# Tuning an antibody against a bacterial response regulator domain

Our target is a bacterial protein containing a response regulatory domain, and the sequence may represent only that domain.

Target: MPIVADANRPAVLRVLVYSSDSDTRRQVTMALGKHPHPDLPPFEYLEVATAPVVIEQLDAGGIDLVILDGEAAPTGGLGLAKQLKDEIASCPPILVLTARADDAWLANWSRAEAAVSHPIDPFRLTEAVTGLLRRPAA

Starting antibody Fv: VH: EVQLQQSGAELVRAGSSVKMSCKASGYTFTRYSMNWVKQRPGQGLEWIGYITASSGYTKYNEKFKGKTTLTVDKSSSTAYMQLRSLTSEDSAVYFCARLSDEAEYGSFAYWGQGTTLTVSS VL: DISMTQGTSSLSARLGDRVTISCRASQDIDKAVNWYQQKPDGTVSLLIYYTSELESGVPSRFSGSGSGTDYSLTISTLEQEDIATYFCQQADDFPYTFGGGTKLEIK

Predicted complex (target, then binder):
């Protein structure tokens, strides 16, 4: 029975949101909400303001998506994304928030899987996030 | 209520090893890392490193690599720190500490009472 | 490593005084500073996190401020129970580092 896959399906998806700016973190969590797509489990958010805590949380495991603010200071999310991809063995998907719409090329440098520009558009952010989490294994 | 109960004071000879414990209660042990902090008399606090209780992954302050080994026992909700090749520089109070419930700011909201280690020659 | 410097290791003040304890980071740490109190019996507790956020249960006479490299802890009206050593700690980059501490005494 394909329901065996349901035994491995998490009851929630844990989404880490990194920014030094609490308003940015709140905009992300409000834009995505608790249940951003009917085909996904509900989201549980972990808000993080400092890079060491991001690293510690990923070391602990159990994070399904990482959203990093590229505008975070002093450690920007693009540099942190590169560090996480270099250092975390089973790094979850990373979405970066960029300063400008044409900064998406910086996601490639950082090896992030997706980018969404400020100001945060709830529709675009939700589309990008669900696109990452609904992807079949490549 | 979160509590971190550390093992008692130790008096050991230089060159030996010691293992001290930090027993956690009042929270889900596997959801947090356990951090360790050293305080020598008249000196400030030094972060030693952490161990993730879920995966056992460790991150050490480079200063303490080779000196320290962190471990956990999930079944007893206990973290351990072993110090090897003891010298007088290792005489200190050692604390275990846990990040706040909302860990977002890297602050240690919960502290053990400290374990005093005295290394004699 | 980011070094945290508390320029005053010992400070005496009178009951009711306004007391300010300084902490300087070797680089911009963007408000990622936490403050701890260590009582004479050795007990350590969190007072302030992220520069200015008051930990639950901490008296409102404690406050924190700063930006960039310069941060401070203020006790608006010093009380007897505030006899302790105060430490700042940065959480901006590994390894976490603490200031050397400021021992506060009442004269």
């Amino acid at each position: 029975m394909p329901i065996v896959a349901d035994a491995n399906r998490p009851a929630v998806l844990r989404v880490l949101v990194y920014s030094s700016d609490s308003d940015t973190r709140r905009q992300v969590t409000m834009a995505l909400g608790k249940h951003p797509h009917p085909d996904l489990p509900p989201f549980e958010y972990l808000e993080v303001a400092t890079a060491p805590v991001v690293i510690e949380q990923l070391d602990a495991g159990g994070i399904d998506l990482v959203i990093l603010d590229g505008e975070a200071a002093p450690t920007g999310g693009l540099g942190l994304a590169k560090q996480l991809k270099d250092e975390i063995a089973s790094c979850p998907p990373i979405l970066v928030l960029t300063a400008r719409a044409d900064d998406a090329w910086l996601a490639n440098w950082s090896r992030a899987e997706a980018a969404v520009s400020h100001p945060i558009d709830p529709f675009r952010l939700t589309e990008a996030v669900t696109g990452l989490l609904r992807r079949p294994a490549a | 209520e979160v509590q971190l109960q550390q093992s008692g004071a130790e008096l050991v000879r230089a060159g030996s090893s010691v293992k001290m414990s930090c027993k956690a209660s009042g929270y889900t042990f596997t959801r947090y890392s356990m951090n360790w902090v050293k305080q020598r008399p008249g000196q400030g606090l030094e972060w030693i490193g952490y161990i993730t209780a879920s995966s056992g992954y460790t991150k050490y302050n480079e200063k303490f690599k080779g000196k320290t080994t962190l471990t956990v026992d999930k079944s007893s909700s206990t973290a351990y720190m072993q110090l090897r090749s003891l010298t007088s520089e290792d005489s200190a109070v050692y604390f275990c500490a846990r990040l706040s419930d909302e860990a977002e700011y890297g602050s240690f909201a919960y502290w053990g009472q400290g374990t005093t280690l005295t290394v004699s020659s | 490593d980011i070094s945290m410097t508390q320029g005053t290791s010992s400070l005496s003040a009178r009951l009711g005084d306004r007391v300010t304890i300084s902490c300087r980071a070797s680089q911009d740490i963007d408000k990622a500073v936490n403050w701890y109190q260590q009582k004479p019996d050795g007990t350590v507790s969190l007072l302030i996190y992220y520069t200015s956020e008051l930990e639950s249960g901490v008296p409102s006479r404690f406050s924190g401020s700063g930006s960039g490299t310069d941060y401070s802890l203020t006790i608006s009206t010093l009380e007897q129970e505030d006899i302790a050593t105060y430490f700042c700690q940065q959480a901006d980059d590994f390894p976490y580092t603490f200031g050397g501490g400021t021992k506060l005494e009442i004269k």

The site centres on a target helix carrying nonpolar P52 and I55, acidic E56 and D59, and A60. Beside it lie R25 and loops bearing A49, T50, A73 and P74.

Antibody residues are marked VH or VL, and unmarked ones belong to the target. Numbering runs sequentially along each chain. Each variant is built on the best design so far, called the template. All structures and effects come from computation, not measurement.

## 1. VH S33L, Y50W, S55W and G106Q

Does this variant bind more tightly or more loosely than the starting template?

Prediction: Far more loosely.

In the template, VH S33 hydrogen-bonds to E56, VH Y50 to D59 and VH S55 to the D59 backbone, while VH G106 grazes T50 and V53. Every replacement is larger, so crowding is plausible, but the variant has no reliable pose to inspect.

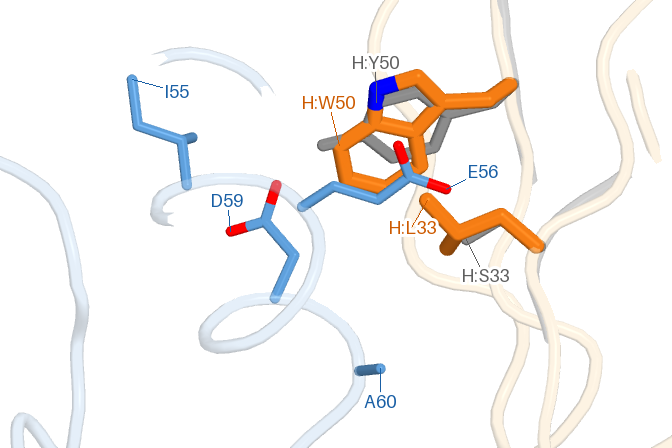
VH Y50W and S33L are overlaid on the template's pose near E56 and D59, with old side chains gray, new ones orange and target residues blue. Dashes in these pictures mark polar contacts in a single prediction; the discussion ignores those that don't recur across predictions.

## 2. VH L99N and VL F94M

If these are the only differences, does binding remain the same?

Prediction: No, it decreases.

The VL F94 ring rests against P52 and I55, and VH L99 just reaches E56. Flexible methionine may cover that nonpolar patch less well, though the variant's placement is uncertain and either change could be responsible.

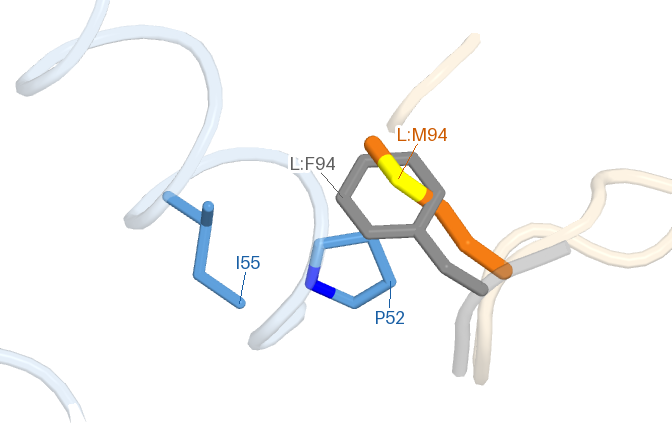
VL F94M is shown beside P52 and I55.

## 3. VH S33K, N35R and Y50I, with VL I29M

How do these changes affect recognition of the target?

Prediction: Recognition suffers greatly.

Positive charge looks attractive at VH 33 and 35, both near E56. Yet the variant gives up the hydroxyls that bond to E56 and D59, and no dependable pose emerges. The original VL I29 has no steady target contact.

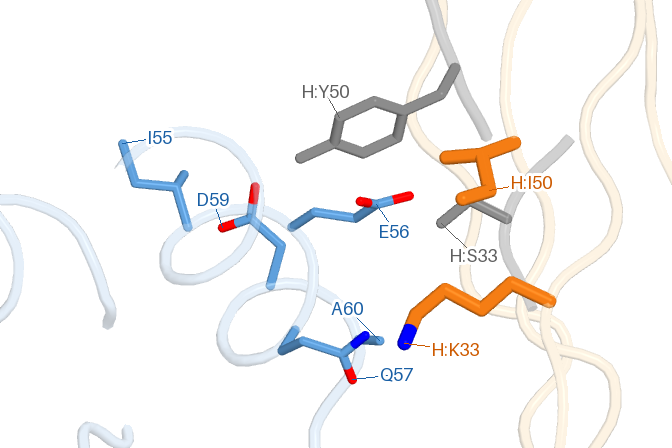
VH S33K and Y50I appear with E56, Q57 and D59.

## 4. VH S33R and E104R

Do these arginines make the grip tighter or looser?

Prediction: Much looser.

VH E104, in CDR-H3, forms a salt bridge with R25, lies against V48 and pairs its backbone with that of A49. Arginine might relieve repulsion from nearby E47, but would face positive R25. With VH S33 also replaced and the pose unresolved, we cannot divide the blame.

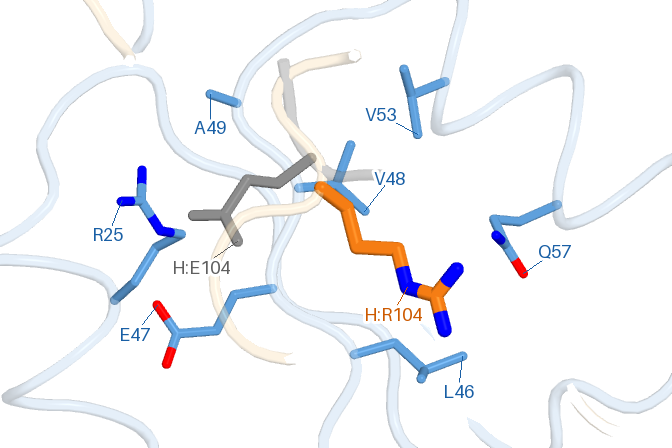
VH E104R is shown among R25, E47, V48 and A49.

## 5. VH S33G, N35D and Y50K, with VL F94D

Would binding stay the same with this combination?

Prediction: No, it falls sharply.

Glycine removes the VH S33 hydroxyl, and lysine replaces the VH Y50 ring lying against E56. In the template's arrangement, one new aspartate would approach acidic E56 and the other nonpolar P52 and I55. Any of these could hurt, and the variant cannot be placed with confidence.

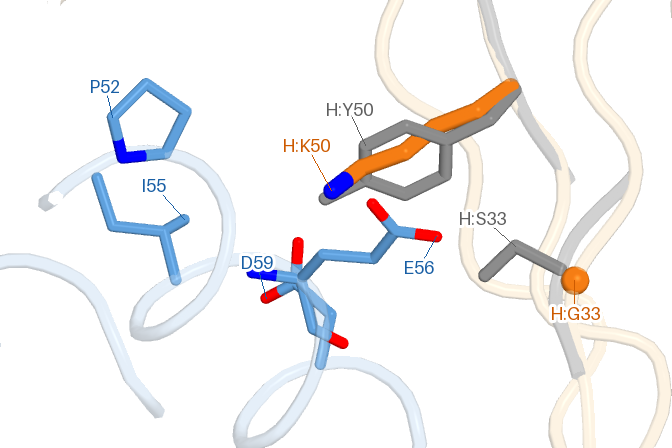
VH Y50K and S33G are overlaid on the template's pose near E56 and D59.

## 6. VH S55F, with VL D30V, D92W and F94W

What do these hydrophobic side chains do to recognition?

Prediction: It looks essentially the same, so the template stays.

VL W92 spreads across T50, A73 and P74. However, VL V30 lets go of A73 and P74, VL W94 keeps P52 but loses I55, and VH F55 lacks the hydrogen bond to the D59 backbone. Gains and losses may cancel.

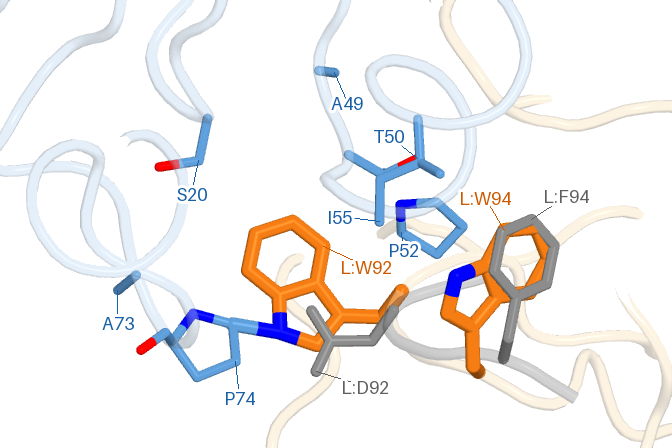
VL D92W and F94W appear with T50, P52, I55, A73 and P74.

## 7. VH S55T and VL D92A

Can you tell whether this pair binds more tightly or more loosely?

Prediction: Far more tightly, and both changes enter the template.

VH T55, in CDR-H2, keeps the bond to the D59 backbone and adds packing against A60, probably through its extra methyl group. VL A92 only brushes P52, P74 and T75, and the VL A91 backbone loses its hydrogen bond to T50. Removing a charge beside nonpolar P74 may lower the cost of shedding water, but neither change is tested alone.

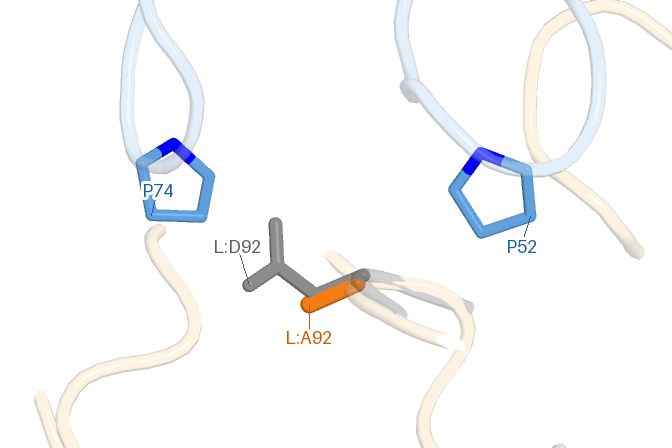
VL D92A is shown beside P52 and P74.

## 8. VH S33E and VL Y50I

With only these differences from the new template, does binding hold steady?

Prediction: No, it drops steeply.

Glutamate would bring a negative charge against E56, where serine offers a hydrogen bond. Isoleucine cannot reproduce the bond VL Y50 now makes to the S20 backbone. Both explanations are inferences, since the variant's pose is unreliable.

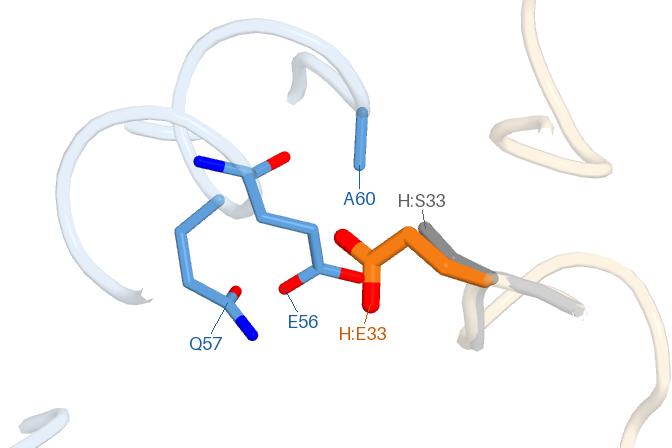
VH S33E is overlaid on the template's pose near E56, Q57 and A60.

## 9. VH S33R and Y50N

How does recognition respond to this pair?

Prediction: It deteriorates badly.

Both original residues sit snugly against E56. Arginine may be too long for the serine's place, and asparagine too short to reach D59 as tyrosine does. No trustworthy pose is available to confirm either idea.

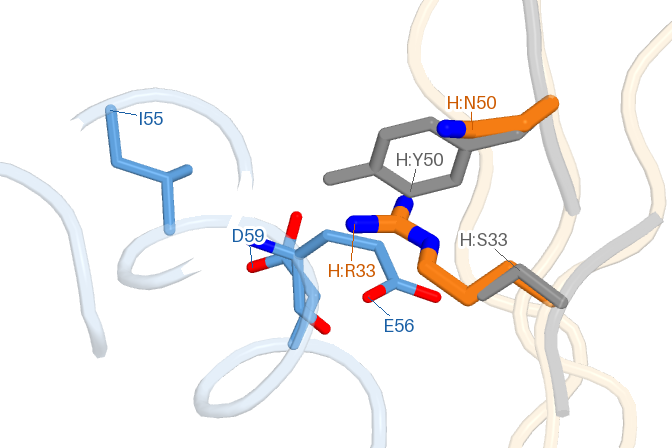
VH S33R and Y50N are overlaid on the template's pose near I55, E56 and D59.

## 10. VH S33D and VL A91L

Is this variant a tighter or a looser binder than the template?

Prediction: A far looser one.

Aspartate is shorter than glutamate but would still confront E56 with a like charge. VL A91 lightly touches T50 and P52, where leucine might not fit. The variant's position is too uncertain to tell.

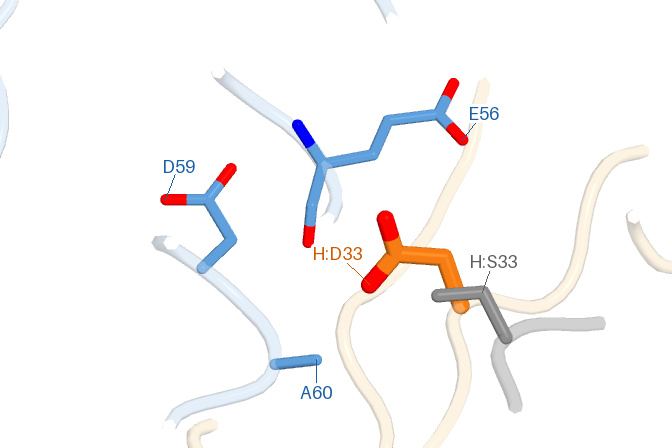
VH S33D appears with E56, D59 and A60.

## 11. VH Y50R and VL D30H

If nothing else differs, is binding unchanged?

Prediction: No, it decreases greatly.

VH R50 trades tyrosine's hydrogen bond to D59 for salt bridges with E56 and D59, and VL H30 keeps A73 while adding P74. These contacts do not explain the loss. Perhaps burying a flexible, charged side chain costs more than its salt bridges return.

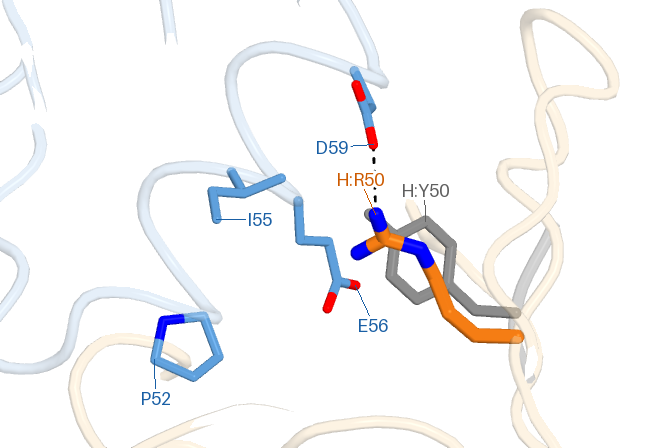
VH Y50R is shown with P52, I55, E56 and D59.

## 12. VH Y57N

What does this single change do to recognition?

Prediction: Recognition improves, and VH N57 joins the template.

The CDR-H2 tyrosine simply leans on D59. Asparagine keeps that contact and adds a hydrogen bond to the D59 backbone. A compact amide seems better suited than a large ring to this polar end of the helix.

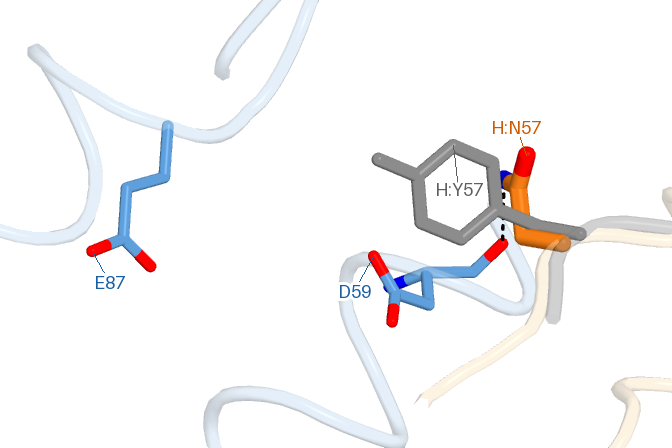
VH Y57N appears with D59 and E87.

## 13. VL D30S

Does serine here tighten or loosen binding?

Prediction: Neither; it binds about as well, and the template is retained.

Aspartate contacts A73, whereas serine contacts A73 and P74. The negative charge in this part of CDR-L1 appears dispensable, and the added contact brings no clear benefit.

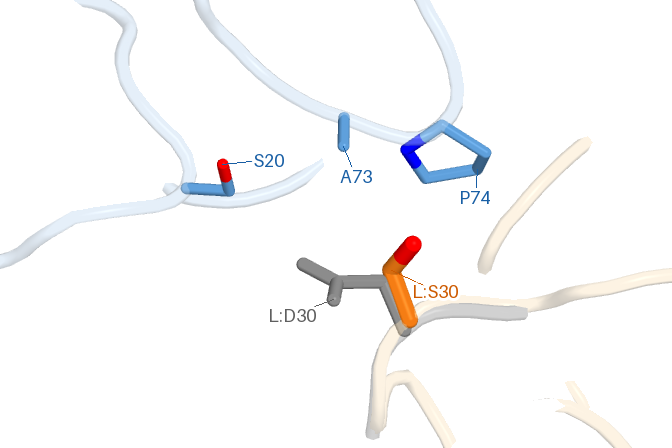
VL D30S is shown with S20, A73 and P74.

## 14. VH Y105V, with VL D30S, V33L and D93T

Would these changes together leave binding as it is?

Prediction: No, it increases, and all four are carried forward.

VH Y105 bonds to R25 and rests on A49, while valine merely skims A49, T50 and V53. Meanwhile, unchanged VL Y50 gains packing against A49. VL S30 keeps A73, VL T93 adds a light touch on T75 to the one on P52, and VL 33 still has no steady contact.

The loops may settle differently, but the contacts do not identify a cause. We know only that VL D30S alone has little effect.

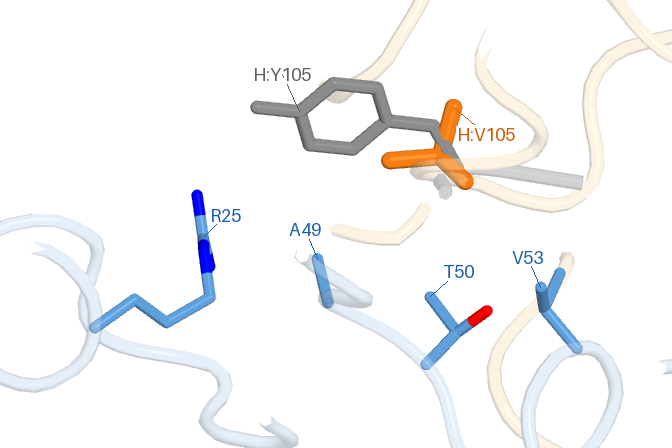
VH Y105V appears with R25, A49, T50 and V53.

## 15. VH T52H

How well is the target recognised with histidine here?

Prediction: Less well.

VH T52 nestles against D59 and A60. Histidine retains only A60, and neighbouring VH S54 loses its hydrogen bond to the A60 backbone. The larger ring may nudge CDR-H2 away from the helix.

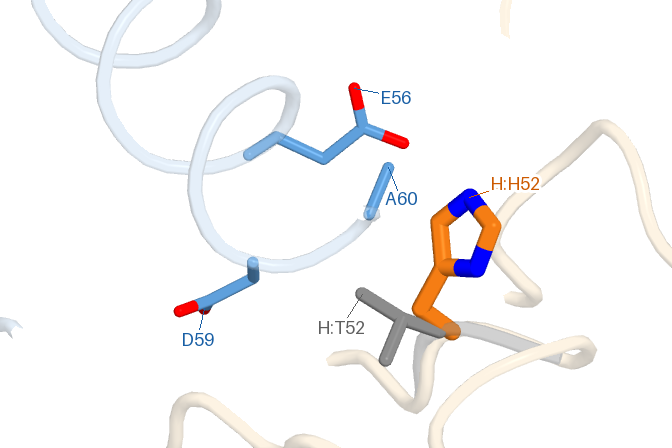
VH T52H is shown beside E56, D59 and A60.

## 16. VH S33N

Does a neutral amide give a tighter or a looser hold?

Prediction: A much looser one.

Asparagine bonds to the E56 backbone but loses serine's packing. VL F94 and VL Y96 pick up contacts with E56, yet VH T52 leaves D59 and A60, and VH S54 loses its bond to A60. Even modest extra bulk at VH 33 seems to unseat CDR-H2.

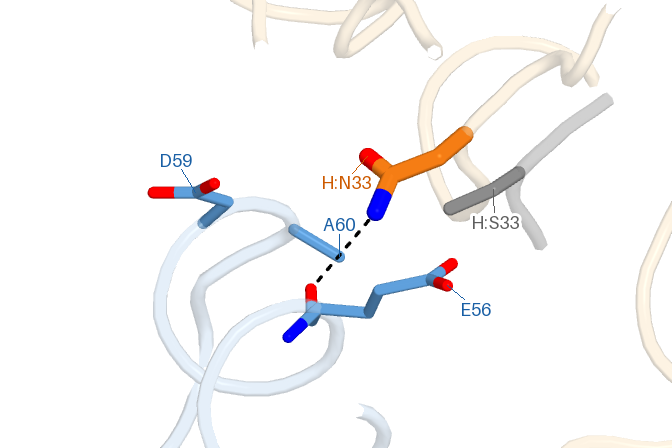
VH S33N appears with E56, D59 and A60.

## 17. VH S54D and VL T93L

If these alone are changed, does binding remain the same?

Prediction: Yes, roughly, and the template stands.

VH D54 loses the bond to the A60 backbone, and VH T55 no longer packs against A60. VL L93 grazes P52 and T75 as threonine does. Either the lost contacts matter little, or leucine compensates in a way the contacts do not show.

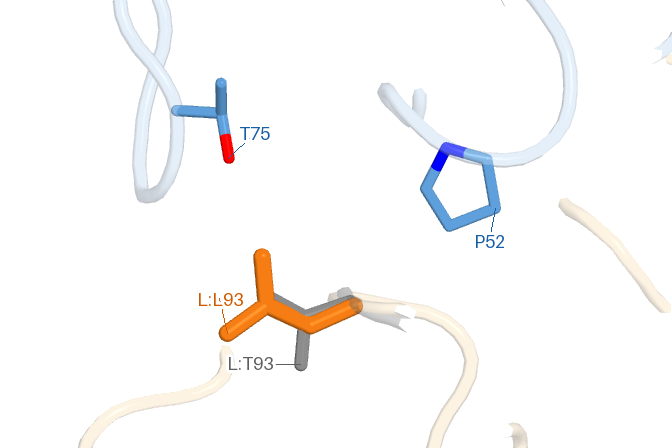
VL T93L is shown beside P52 and T75.

## What does this target want?

The best design comes from variant 14 and carries VH S55T, Y57N and Y105V with VL D30S, V33L, D92A and D93T. It is predicted to bind far better than the start, with a confidently modelled interface.

Final design: VH: EVQLQQSGAELVRAGSSVKMSCKASGYTFTRYSMNWVKQRPGQGLEWIGYITASTGNTKYNEKFKGKTTLTVDKSSSTAYMQLRSLTSEDSAVYFCARLSDEAEVGSFAYWGQGTTLTVSS VL: DISMTQGTSSLSARLGDRVTISCRASQDISKALNWYQQKPDGTVSLLIYYTSELESGVPSRFSGSGSGTDYSLTISTLEQEDIATYFCQQAATFPYTFGGGTKLEIK

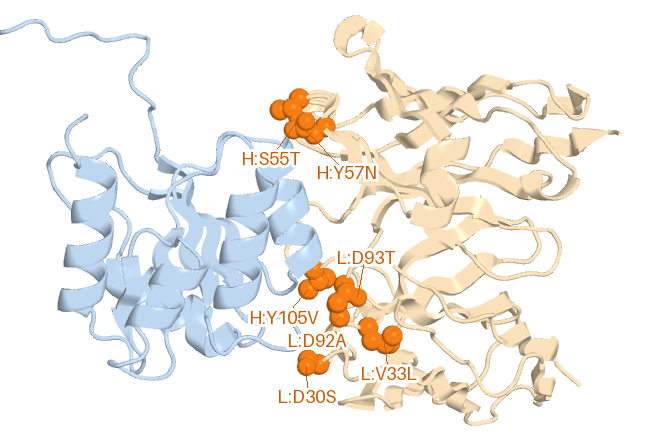
The final complex shows the target in pale blue, the antibody in pale orange and side chains changed from the start as orange spheres.

At the acidic helix, the predictions favor neutral hydrogen-bonding side chains: a small serine at VH 33 for E56 and tyrosine at VH 50 for D59. Around D59 and A60, they favor compact polar residues, namely VH T52, T55 and N57.

Elsewhere, the favored design keeps acidic VH E104 against R25, aromatic VL F94 and Y96 over the P52 patch, and VL Y50 against S20 and A49. Small, uncharged VL A92 sits by P74. Evidence here is less direct, since none of these positions is varied alone. VL 30 accepts either serine or aspartate.

Above all, the predictions discourage replacing VH S33 or VH Y50, although the latter is only ever changed alongside other residues. They also argue against bulk at VH 52, and against adding positive charge merely because the helix is acidic.